How can a small protein cover a surface where leucines and aromatic rings lie side by side with lysines and polar amides? Nonpolar groups gain from being buried, while charged and polar groups need a partner or access to water. That is the problem posed by this mostly helical site on the bAvd-like domain-containing protein from Candidatus Moranbacteria.

The target sequence: MPKTDQLPIYLKLWLLLKYSYKMTGNFPRNHKHTIGQDLLNLGWQCIDLIFIINSADNEKKNGSIKQLSLKFDQLKMRFRMVAETEIISPKQLAHIYENYLYPIGDQIGSWQKWAIEEEAKSINNKTINNDADNI

The starting design, an 81-residue minibinder with three helices: DLEELEKLVRSALKEMDEEDDEDFDEDDLKELDKMEKLTKMVEKFVKNMDDKTANSVMNIVMKLMKPHLAKMFGKIYKDSQ

Structure prediction before any mutation:
């Protein structure tokens, strides 16, 4: 049972957000308050979702983890956009993926796999009970 | 202000240096190590708890850490002004 899987995700998201504040602080002014701020906001939204997921019953966590996964995909797209527009270098983007985005993505995926299994267990139990009542 | 101008110049110079192969600050590596140690300590603490109790403990741990983690950004933000 992955009792603490949320903690490595939470901590790495904080480190990614710390890195992102330093990175966007170096953006040209016209990008700092546009794409830079948008990227930081998405980072904060990912962190907030960890609390929502943790508060849900285990059999209901899959839906909330899907929301985290979608938000994290949006955050990854923002990092790719700033690299494609040459605001950061390809080497810097590669570093961000290797140290933050890949590990966080893998951990979200593992957490979601577990939550799908928990949801399936709950649905199976309800199906069995409903069949008995229908007799 | 001369301090504002100096910050603008430093920001421009950092922009020019962004192509460097950087490990992204030794302070970040130290924070990763601290966070790994914290994660292992929490794992040991919750290892024999049921899932509901462990979830409650994890929520408390994350809430206790939030002010500390947010304080790191105050330092970075102040230095970048």
């Amino acid at each position: 049972m992955p009792k603490t899987d949320q903690l490595p995700i939470y901590l790495k998201l904080w480190l990614l957000l710390k890195y992102s504040y330093k990175m966007t602080g170096n953006f040209p002014r016209n990008h700092k308050h546009t794409i830079g701020q948008d990227l930081l906001n998405l980072g904060w939204q990912c962190i907030d979702l960890i609390f929502i997921i943790n508060s849900a019953d285990n059999e209901k966590k899959n839906g909330s983890i899907k929301q985290l996964s979608l938000k994290f995909d949006q955050l990854k797209m923002r990092f790719r956009m700033v690299a494609e527009t040459e605001i950061i270098s390809p080497k810097q983007l590669a570093h961000i993926y290797e140290n933050y985005l890949y590990p966080i993505g893998d951990q979200i995926g593992s957490w979601q796999k577990w939550a799908i299994e928990e949801e399936a267990k709950s649905i199976n139990n309800k199906t069995i009970n409903n069949d008995a009542d229908n007799i | 202000d001369l301090e504002e101008l100096e910050k603008l110049v430093r920001s421009a110079l950092k922009e020019m240096d962004e192509e460097d192969d950087e490990d992204f600050d030794e302070d970040d590596l130290k924070e990763l190590d601290k966070m790994e140690k914290l994660t292992k300590m929490v794992e040991k603490f919750v290892k024999n708890m049921d899932d509901k109790t462990a979830n409650s403990v994890m929520n408390i741990v994350m809430k206790l850490m939030k002010p500390h983690l947010a304080k790191m950004f105050g330092k970075i933000y102040k230095d970048s002004q």

Every structure and binding outcome here is computed by a predictive model, not measured. At the start, binder helix 2 runs along target L7, P8, L11 and L15, while helix 3 covers target Y10, W14, Y21, W44 and F51. All mutations are in the binder, and each candidate is made from, and compared with, the best design so far.

Q: What comes of E to D at position 19 in helix 1, with E to Q at position 31 and V to A at position 46 in helix 2?

A: Predicted affinity is essentially unchanged, so the starting design stays. The binder shifts: Q31 loses the old contact with target L15, A46 only grazes target T4, and position 19 still has no steady partner. Gains and losses elsewhere may cancel.

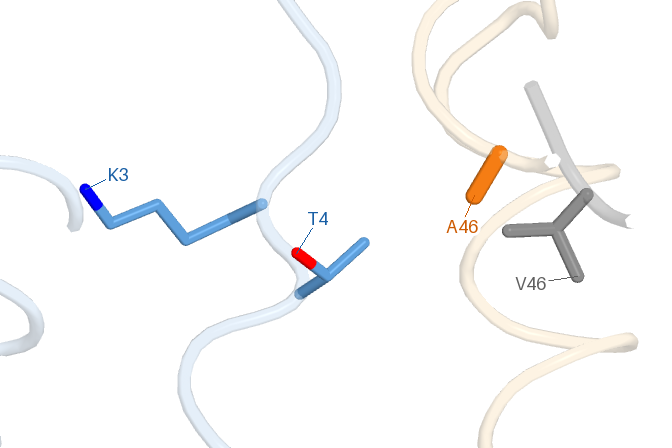
V to A at position 46 beside target K3 and T4, with the old side chain gray, the new one orange and target residues blue. These views use one predicted model apiece and draw its polar contacts as dashes; a bond that most other predictions lack is treated as absent in the text.

Q: How do N to L at position 55 and I to L at position 76, both in helix 3, fare?

A: The modelled interaction gets weaker, and the pair is dropped. N55 makes a backbone hydrogen bond with target N54, and I76 rests against target K18 and K22. The candidate cannot be placed reliably, so contacts cannot say which mutation matters.

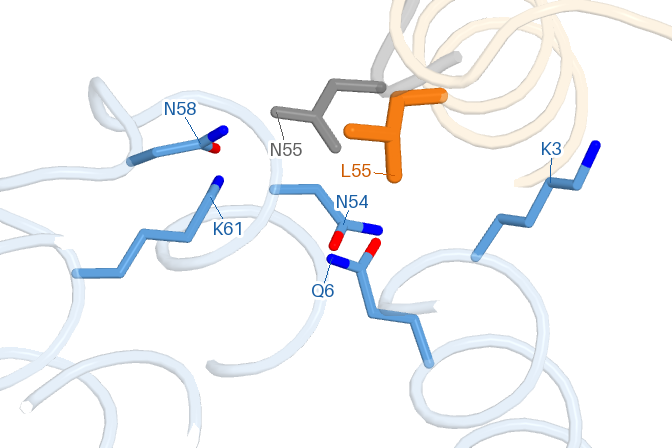
N to L at position 55, with target K3, Q6, N54, N58 and K61.

Q: What about F to W at position 24 in a loop, with M to E at position 62 and K to Q at position 63 in helix 3?

A: This is a poorer predicted binder, with no dependable placement. In the starting design, F24 touches target Y19 and H95, K63 touches target F51, and M62 sits among target Y10, I50, F51 and N54. Burying a carboxylate in that largely nonpolar patch is plausibly costly, though the mutation is not isolated.

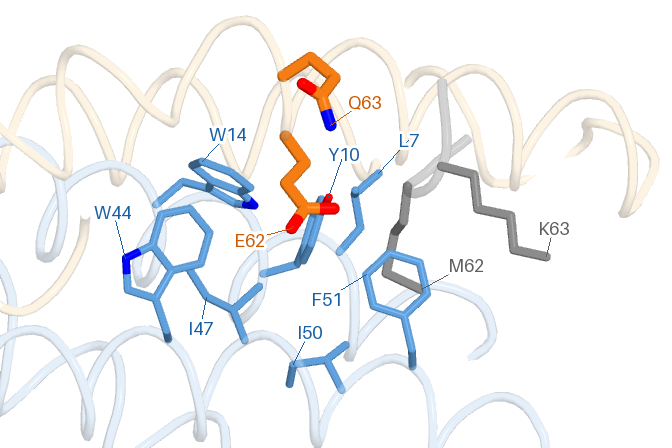
M to E at position 62 and K to Q at position 63, laid onto the earlier pose near target Y10, I50 and F51.

Q: What follows from A to I at position 54 in helix 3 and Q to L at position 81, the chain's end?

A: Predicted affinity increases, and both mutations are carried forward. The contacts do not clearly explain why: A54 lies against target K3, whereas I54 merely brushes target K3 and T4, and position 81 has no steady partner either way. Target K3 also trades a backbone hydrogen bond with binder M49 for a salt bridge with binder D51.

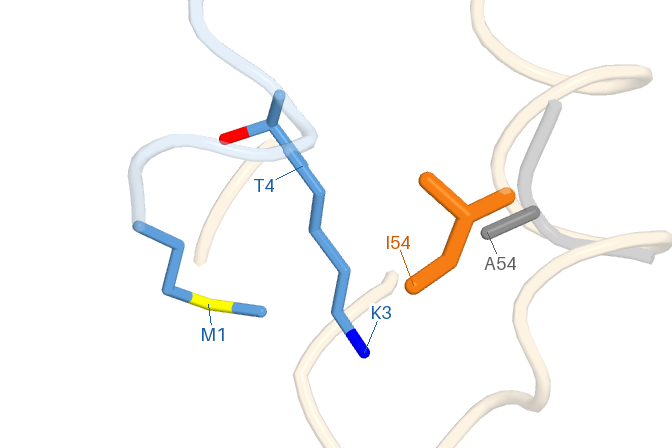
A to I at position 54, with target M1, K3 and T4.

Q: And M to A at position 35 in helix 2, with F to I at position 73 in helix 3?

A: The candidate comes out ahead in the prediction and becomes the best design so far. A35 keeps target L11 but gives up L15. Where F73 meets only target Y21 and W44 in the preceding design, I73 also reaches W14, L17 and K18. Smaller side chains may let the helices settle more closely, but neither mutation can be credited alone.

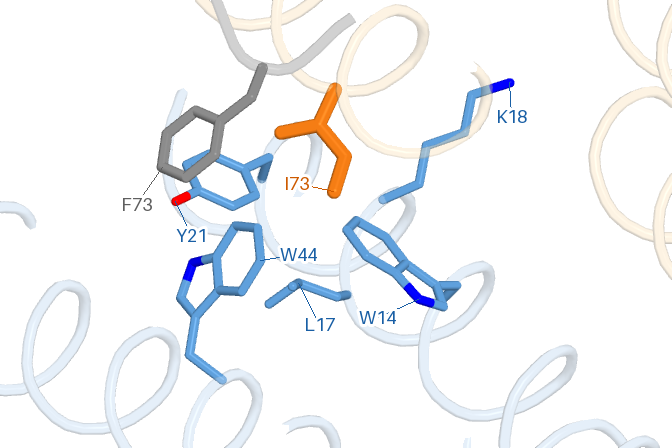
F to I at position 73 among target W14, L17, K18, Y21 and W44, with the old binder laid onto the new pose.

Q: Within helix 2, what do A to I at position 35 and T to L at position 39 do?

A: Predicted affinity decreases sharply, and the binding arrangement becomes uncertain. A35 faces target L11 and T39 faces target P8, about a helical turn apart. Enlarging both may crowd this stretch, so alanine and threonine stay.

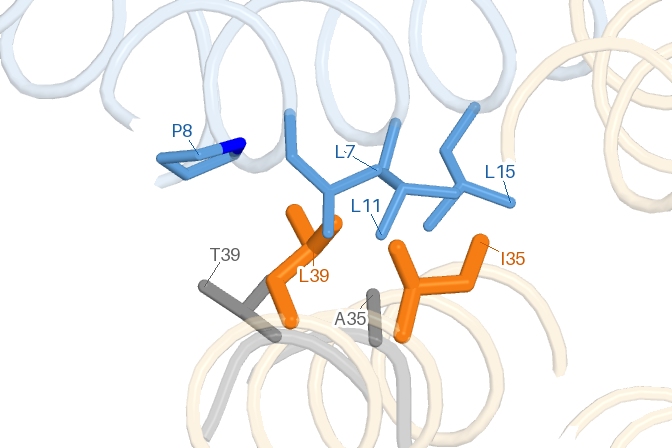
T to L at position 39 and A to I at position 35, laid onto the earlier pose beside target L7, P8, L11 and L15.

Q: How does L to F at position 32, in helix 2, do on its own?

A: Predicted affinity is lower. The ring keeps leucine's contacts with target L15 and Y100 and adds N99, but binder D25 loses target H95, and binder D28 loses target Y19 and its hydrogen bond to H95. Accommodating the ring seems to cost its neighbors more than it gains.

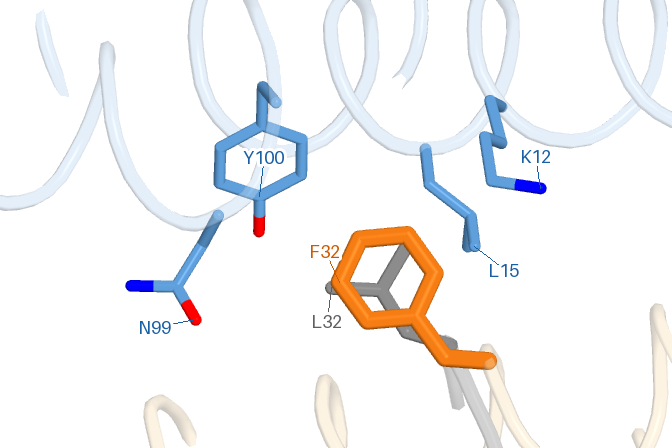
L to F at position 32, with target K12, L15, N99 and Y100.

Q: What happens with D to E at position 28 and L to I at position 32 in helix 2, plus M to L at position 58 in helix 3?

A: The candidate comes out behind in the prediction. E28 retains the hydrogen bonds to target H95 and Y100, and L58 retains target T4, Q6 and L7. However, I32 exchanges target L15 for N99, and binder L29 loses target H95 and N99. Even chemically conservative changes can apparently disturb the fit.

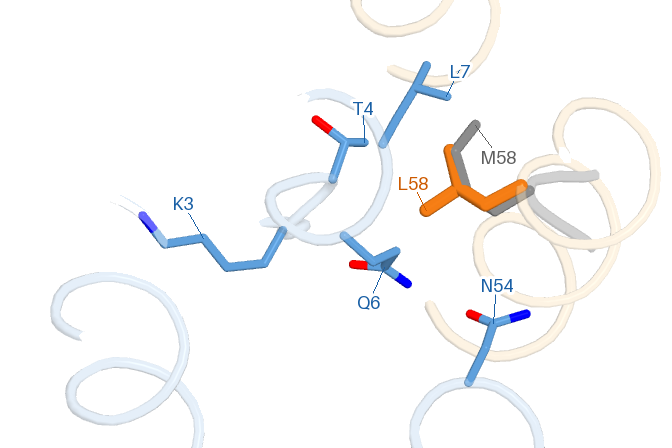
M to L at position 58, with target K3, T4, Q6, L7 and N54.

Q: What of F to M at position 24 in the loop and E to K at position 36 in helix 2?

A: The result is a poorer predicted binder. F24 covers target Y19 and K22, while M24 reaches only K22. E36 has a glancing contact with target K12 that K36 lacks. Reduced packing or repulsion between lysines could contribute.

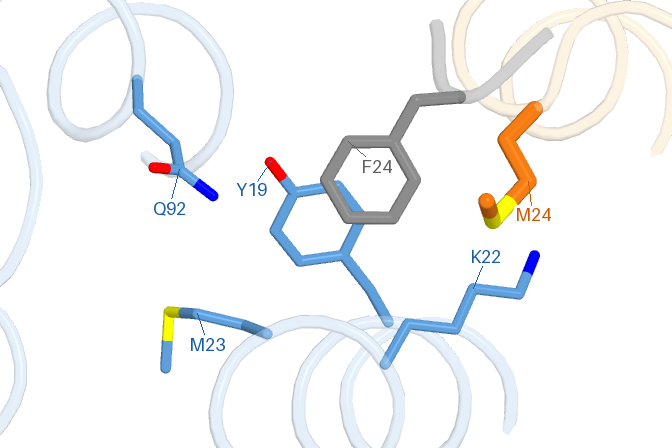
F to M at position 24, with target Y19, K22, M23 and Q92.

Q: Where do L to Y at position 32 in helix 2 and D to K at position 51 in helix 3 lead?

A: The modelled interaction gets much weaker. Y32 touches target K12 instead of L15 and Y100. K51 forms a salt bridge with target E118, replacing a like-charge pairing, but gives up aspartate's salt bridge to target K3 and hydrogen bond to N58. The new ion pair appears not to repay the combined losses.

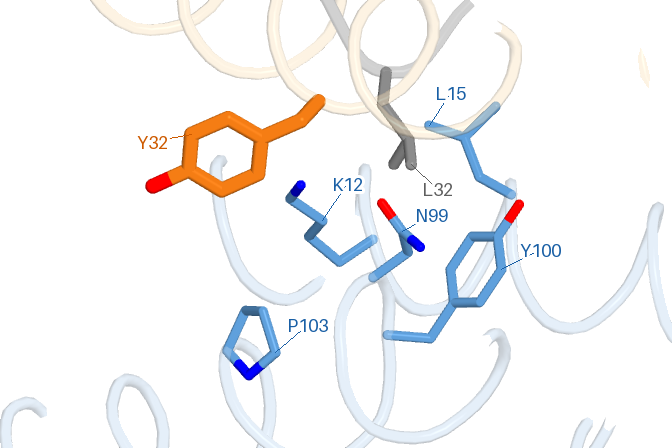
L to Y at position 32, with target K12, L15, N99, Y100 and P103.

Q: How about L to T at position 32 with V to Y at position 46, both in helix 2?

A: Predicted affinity is far lower, and no trustworthy complex emerges. Threonine offers less nonpolar surface than leucine to target L15 and Y100, while tyrosine adds bulk where valine just skims target T4. Either could be responsible.

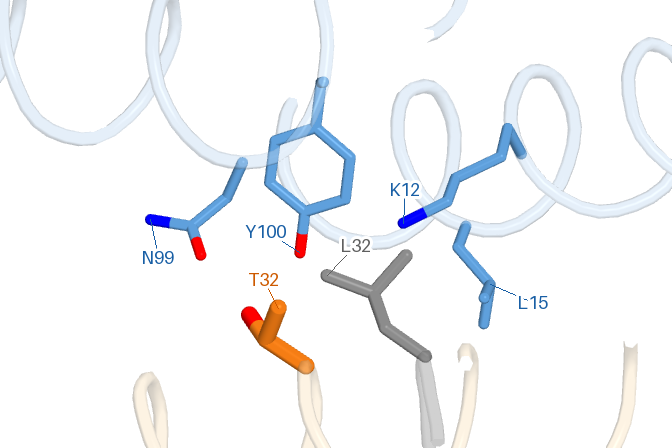
L to T at position 32, with target K12, L15, N99 and Y100.

Q: What results from F to D at position 24 in the loop, T to E at position 39 in helix 2 and M to F at position 62 in helix 3?

A: The modelled interaction gets stronger, and all three mutations join the best design so far. D24 lets go of target Y19 and K22, while E39 touches target L7 as well as P8. F62 keeps methionine's partners, target Q6, Y10, I50, F51 and N54, and nearby binder N59 gains target F51 and a hydrogen bond to S55. A phenyl ring plausibly suits this aromatic patch, though its share of the gain is unknown.

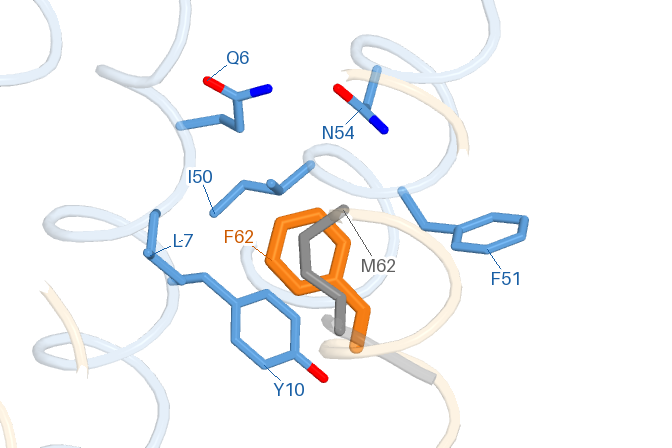
M to F at position 62, with target Q6, L7, Y10, I50, F51 and N54.

Q: What does F to W at position 62 do alone?

A: Predicted affinity decreases greatly. W62 still meets target Y10, I50, F51 and N54, but loses Q6 and the backbone hydrogen bond to Y10. Binder D51 and N55 lose hydrogen bonds too, suggesting that the larger ring pushes helix 3 out of position.

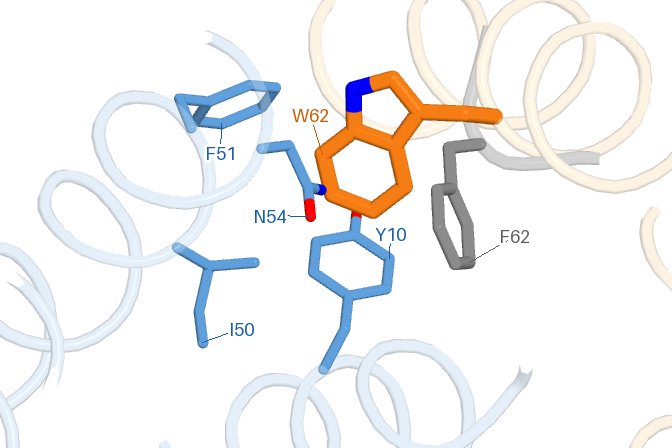
F to W at position 62 among target Y10, I50, F51 and N54, with the old binder laid onto the new pose.

Q: And V to Y at position 46 in helix 2, with I to Q at position 76 in helix 3?

A: This candidate comes out far behind in the prediction. Y46 presses on target T4 more than valine does, while binder M58 loses that residue. Q76 only skims target K18, Y21 and K22, whereas isoleucine lies against K22, probably along its hydrocarbon stem. Both changes may hurt.

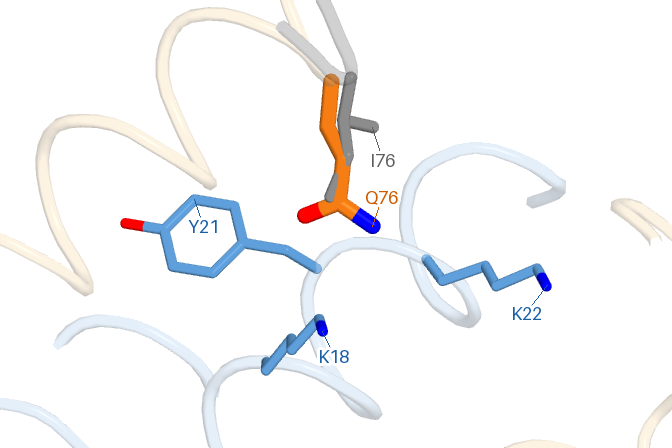
I to Q at position 76, with target K18, Y21 and K22.

Q: What is the effect of L to F at position 29 and A to S at position 35, both in helix 2?

A: The candidate is a much poorer predicted binder, with its position unresolved. L29 lies against target H95 and N99, and A35 against target L11. A ring may fit the first spot badly, or a hydroxyl may be unwelcome beside leucine.

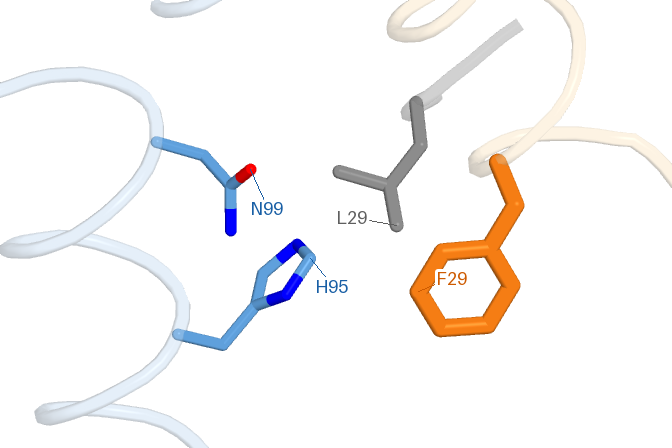
L to F at position 29, with target H95 and N99.

Q: How does V to E at position 46, in helix 2, fare by itself?

A: Predicted affinity is much lower. Glutamate turns a faint contact with target T4 into packing and a hydrogen bond. Yet binder L13 loses target W14, binder D28 loses its packing against target Y100, and binder D51 loses its hydrogen bond to target N58. The local gain seems to unsettle the wider interface.

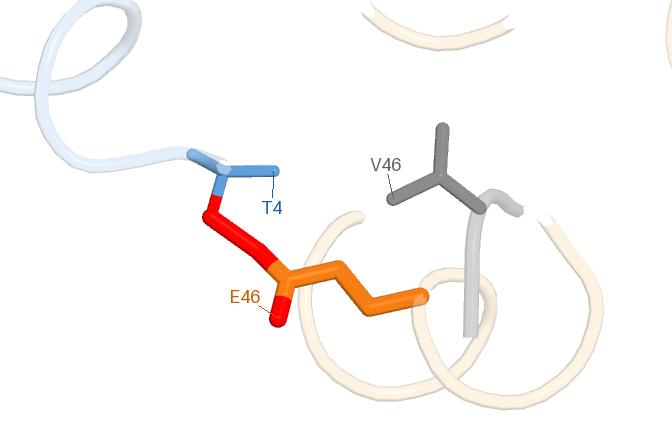
V to E at position 46 beside target T4, with the old binder laid onto the new pose.

Q: What about E to A at position 19, in helix 1?

A: Predicted affinity is higher, and the mutation is kept. Contacts do not explain it: neither residue steadily touches the target, and binder M72 even loses target W14. Alanine may favor the helix or ease repulsion in this acidic stretch, which would fit the unchanged outcome of the candidate carrying aspartate here.

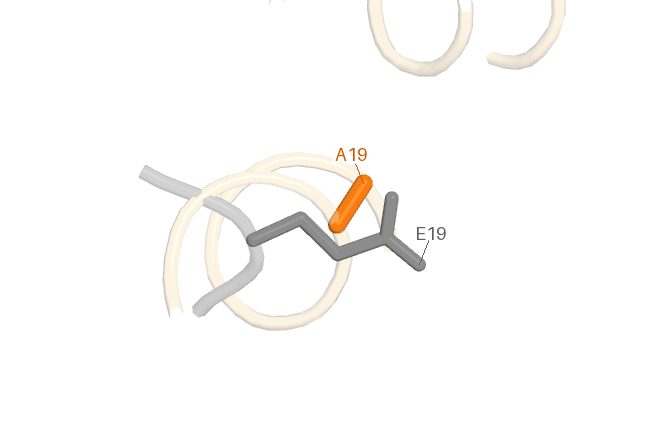
E to A at position 19, with no target residue close enough to be drawn.

Q: Along helix 3, what comes of M to I at position 58, H to E at position 68 and S to Q at position 80?

A: The modelled interaction gets far weaker, leaving no reliable structure of the complex. M58 lies against target T4, Q6 and L7, H68 touches target W14, and S80 has no steady partner. Branching at position 58 or a negative charge beside tryptophan could be the cause.

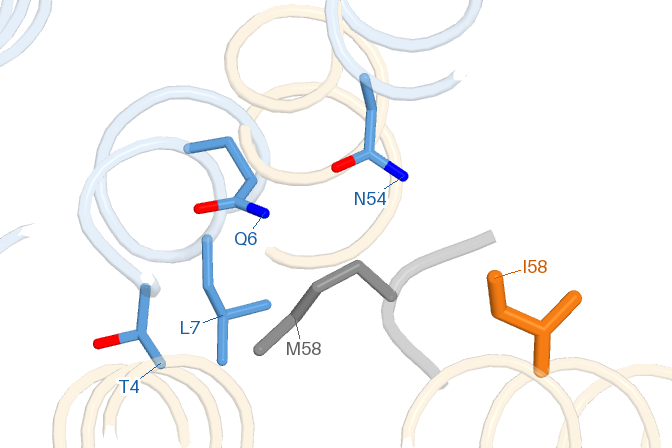
M to I at position 58, laid onto the earlier pose near target T4, Q6, L7 and N54.

The best design overall is the candidate that introduces A19, which also carries D24, A35, E39, I54, F62, I73 and L81. It is a far better predicted binder than the start, and its interface is modelled with confidence.

Its sequence: DLEELEKLVRSALKEMDEADDEDDDEDDLKELDKAEKLEKMVEKFVKNMDDKTINSVMNIVFKLMKPHLAKMIGKIYKDSL

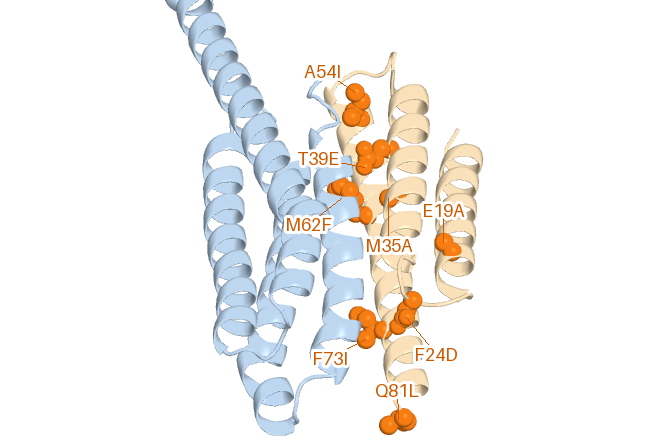
The final complex, with the target pale blue, the binder pale orange and side chains that differ from the start as orange spheres.

What, then, does this target want? The predictions favor a nonpolar face on binder helix 3: M58 against target L7, F62 among target Y10, I50 and F51, M65 and L69 around target W14, and I73 and I76 beside target Y21. Binder L13 and M16 help cover W14 from helix 1. On helix 2, they favor L29 against target H95 and N99, L32 between target L15 and Y100, and a small alanine at position 35 opposite target L11.

Polar partners surround this modelled core. Binder D20, E31 and E39 pair with target lysines, binder K66 pairs with target D48, and binder D28, D51, N55 and N59 supply hydrogen bonds. Away from the interface, alanine is preferred to glutamate at position 19.

The clearest things to avoid, each tested alone, are phenylalanine at position 32, glutamate at 46 and tryptophan at 62. Combined mutations also argue, less directly, against other replacements of L32, isoleucine or serine at 35, tyrosine at 46 and glutamate at 62. Overall, the predictions favor side chains that fit their own patch without costing their neighbors contacts.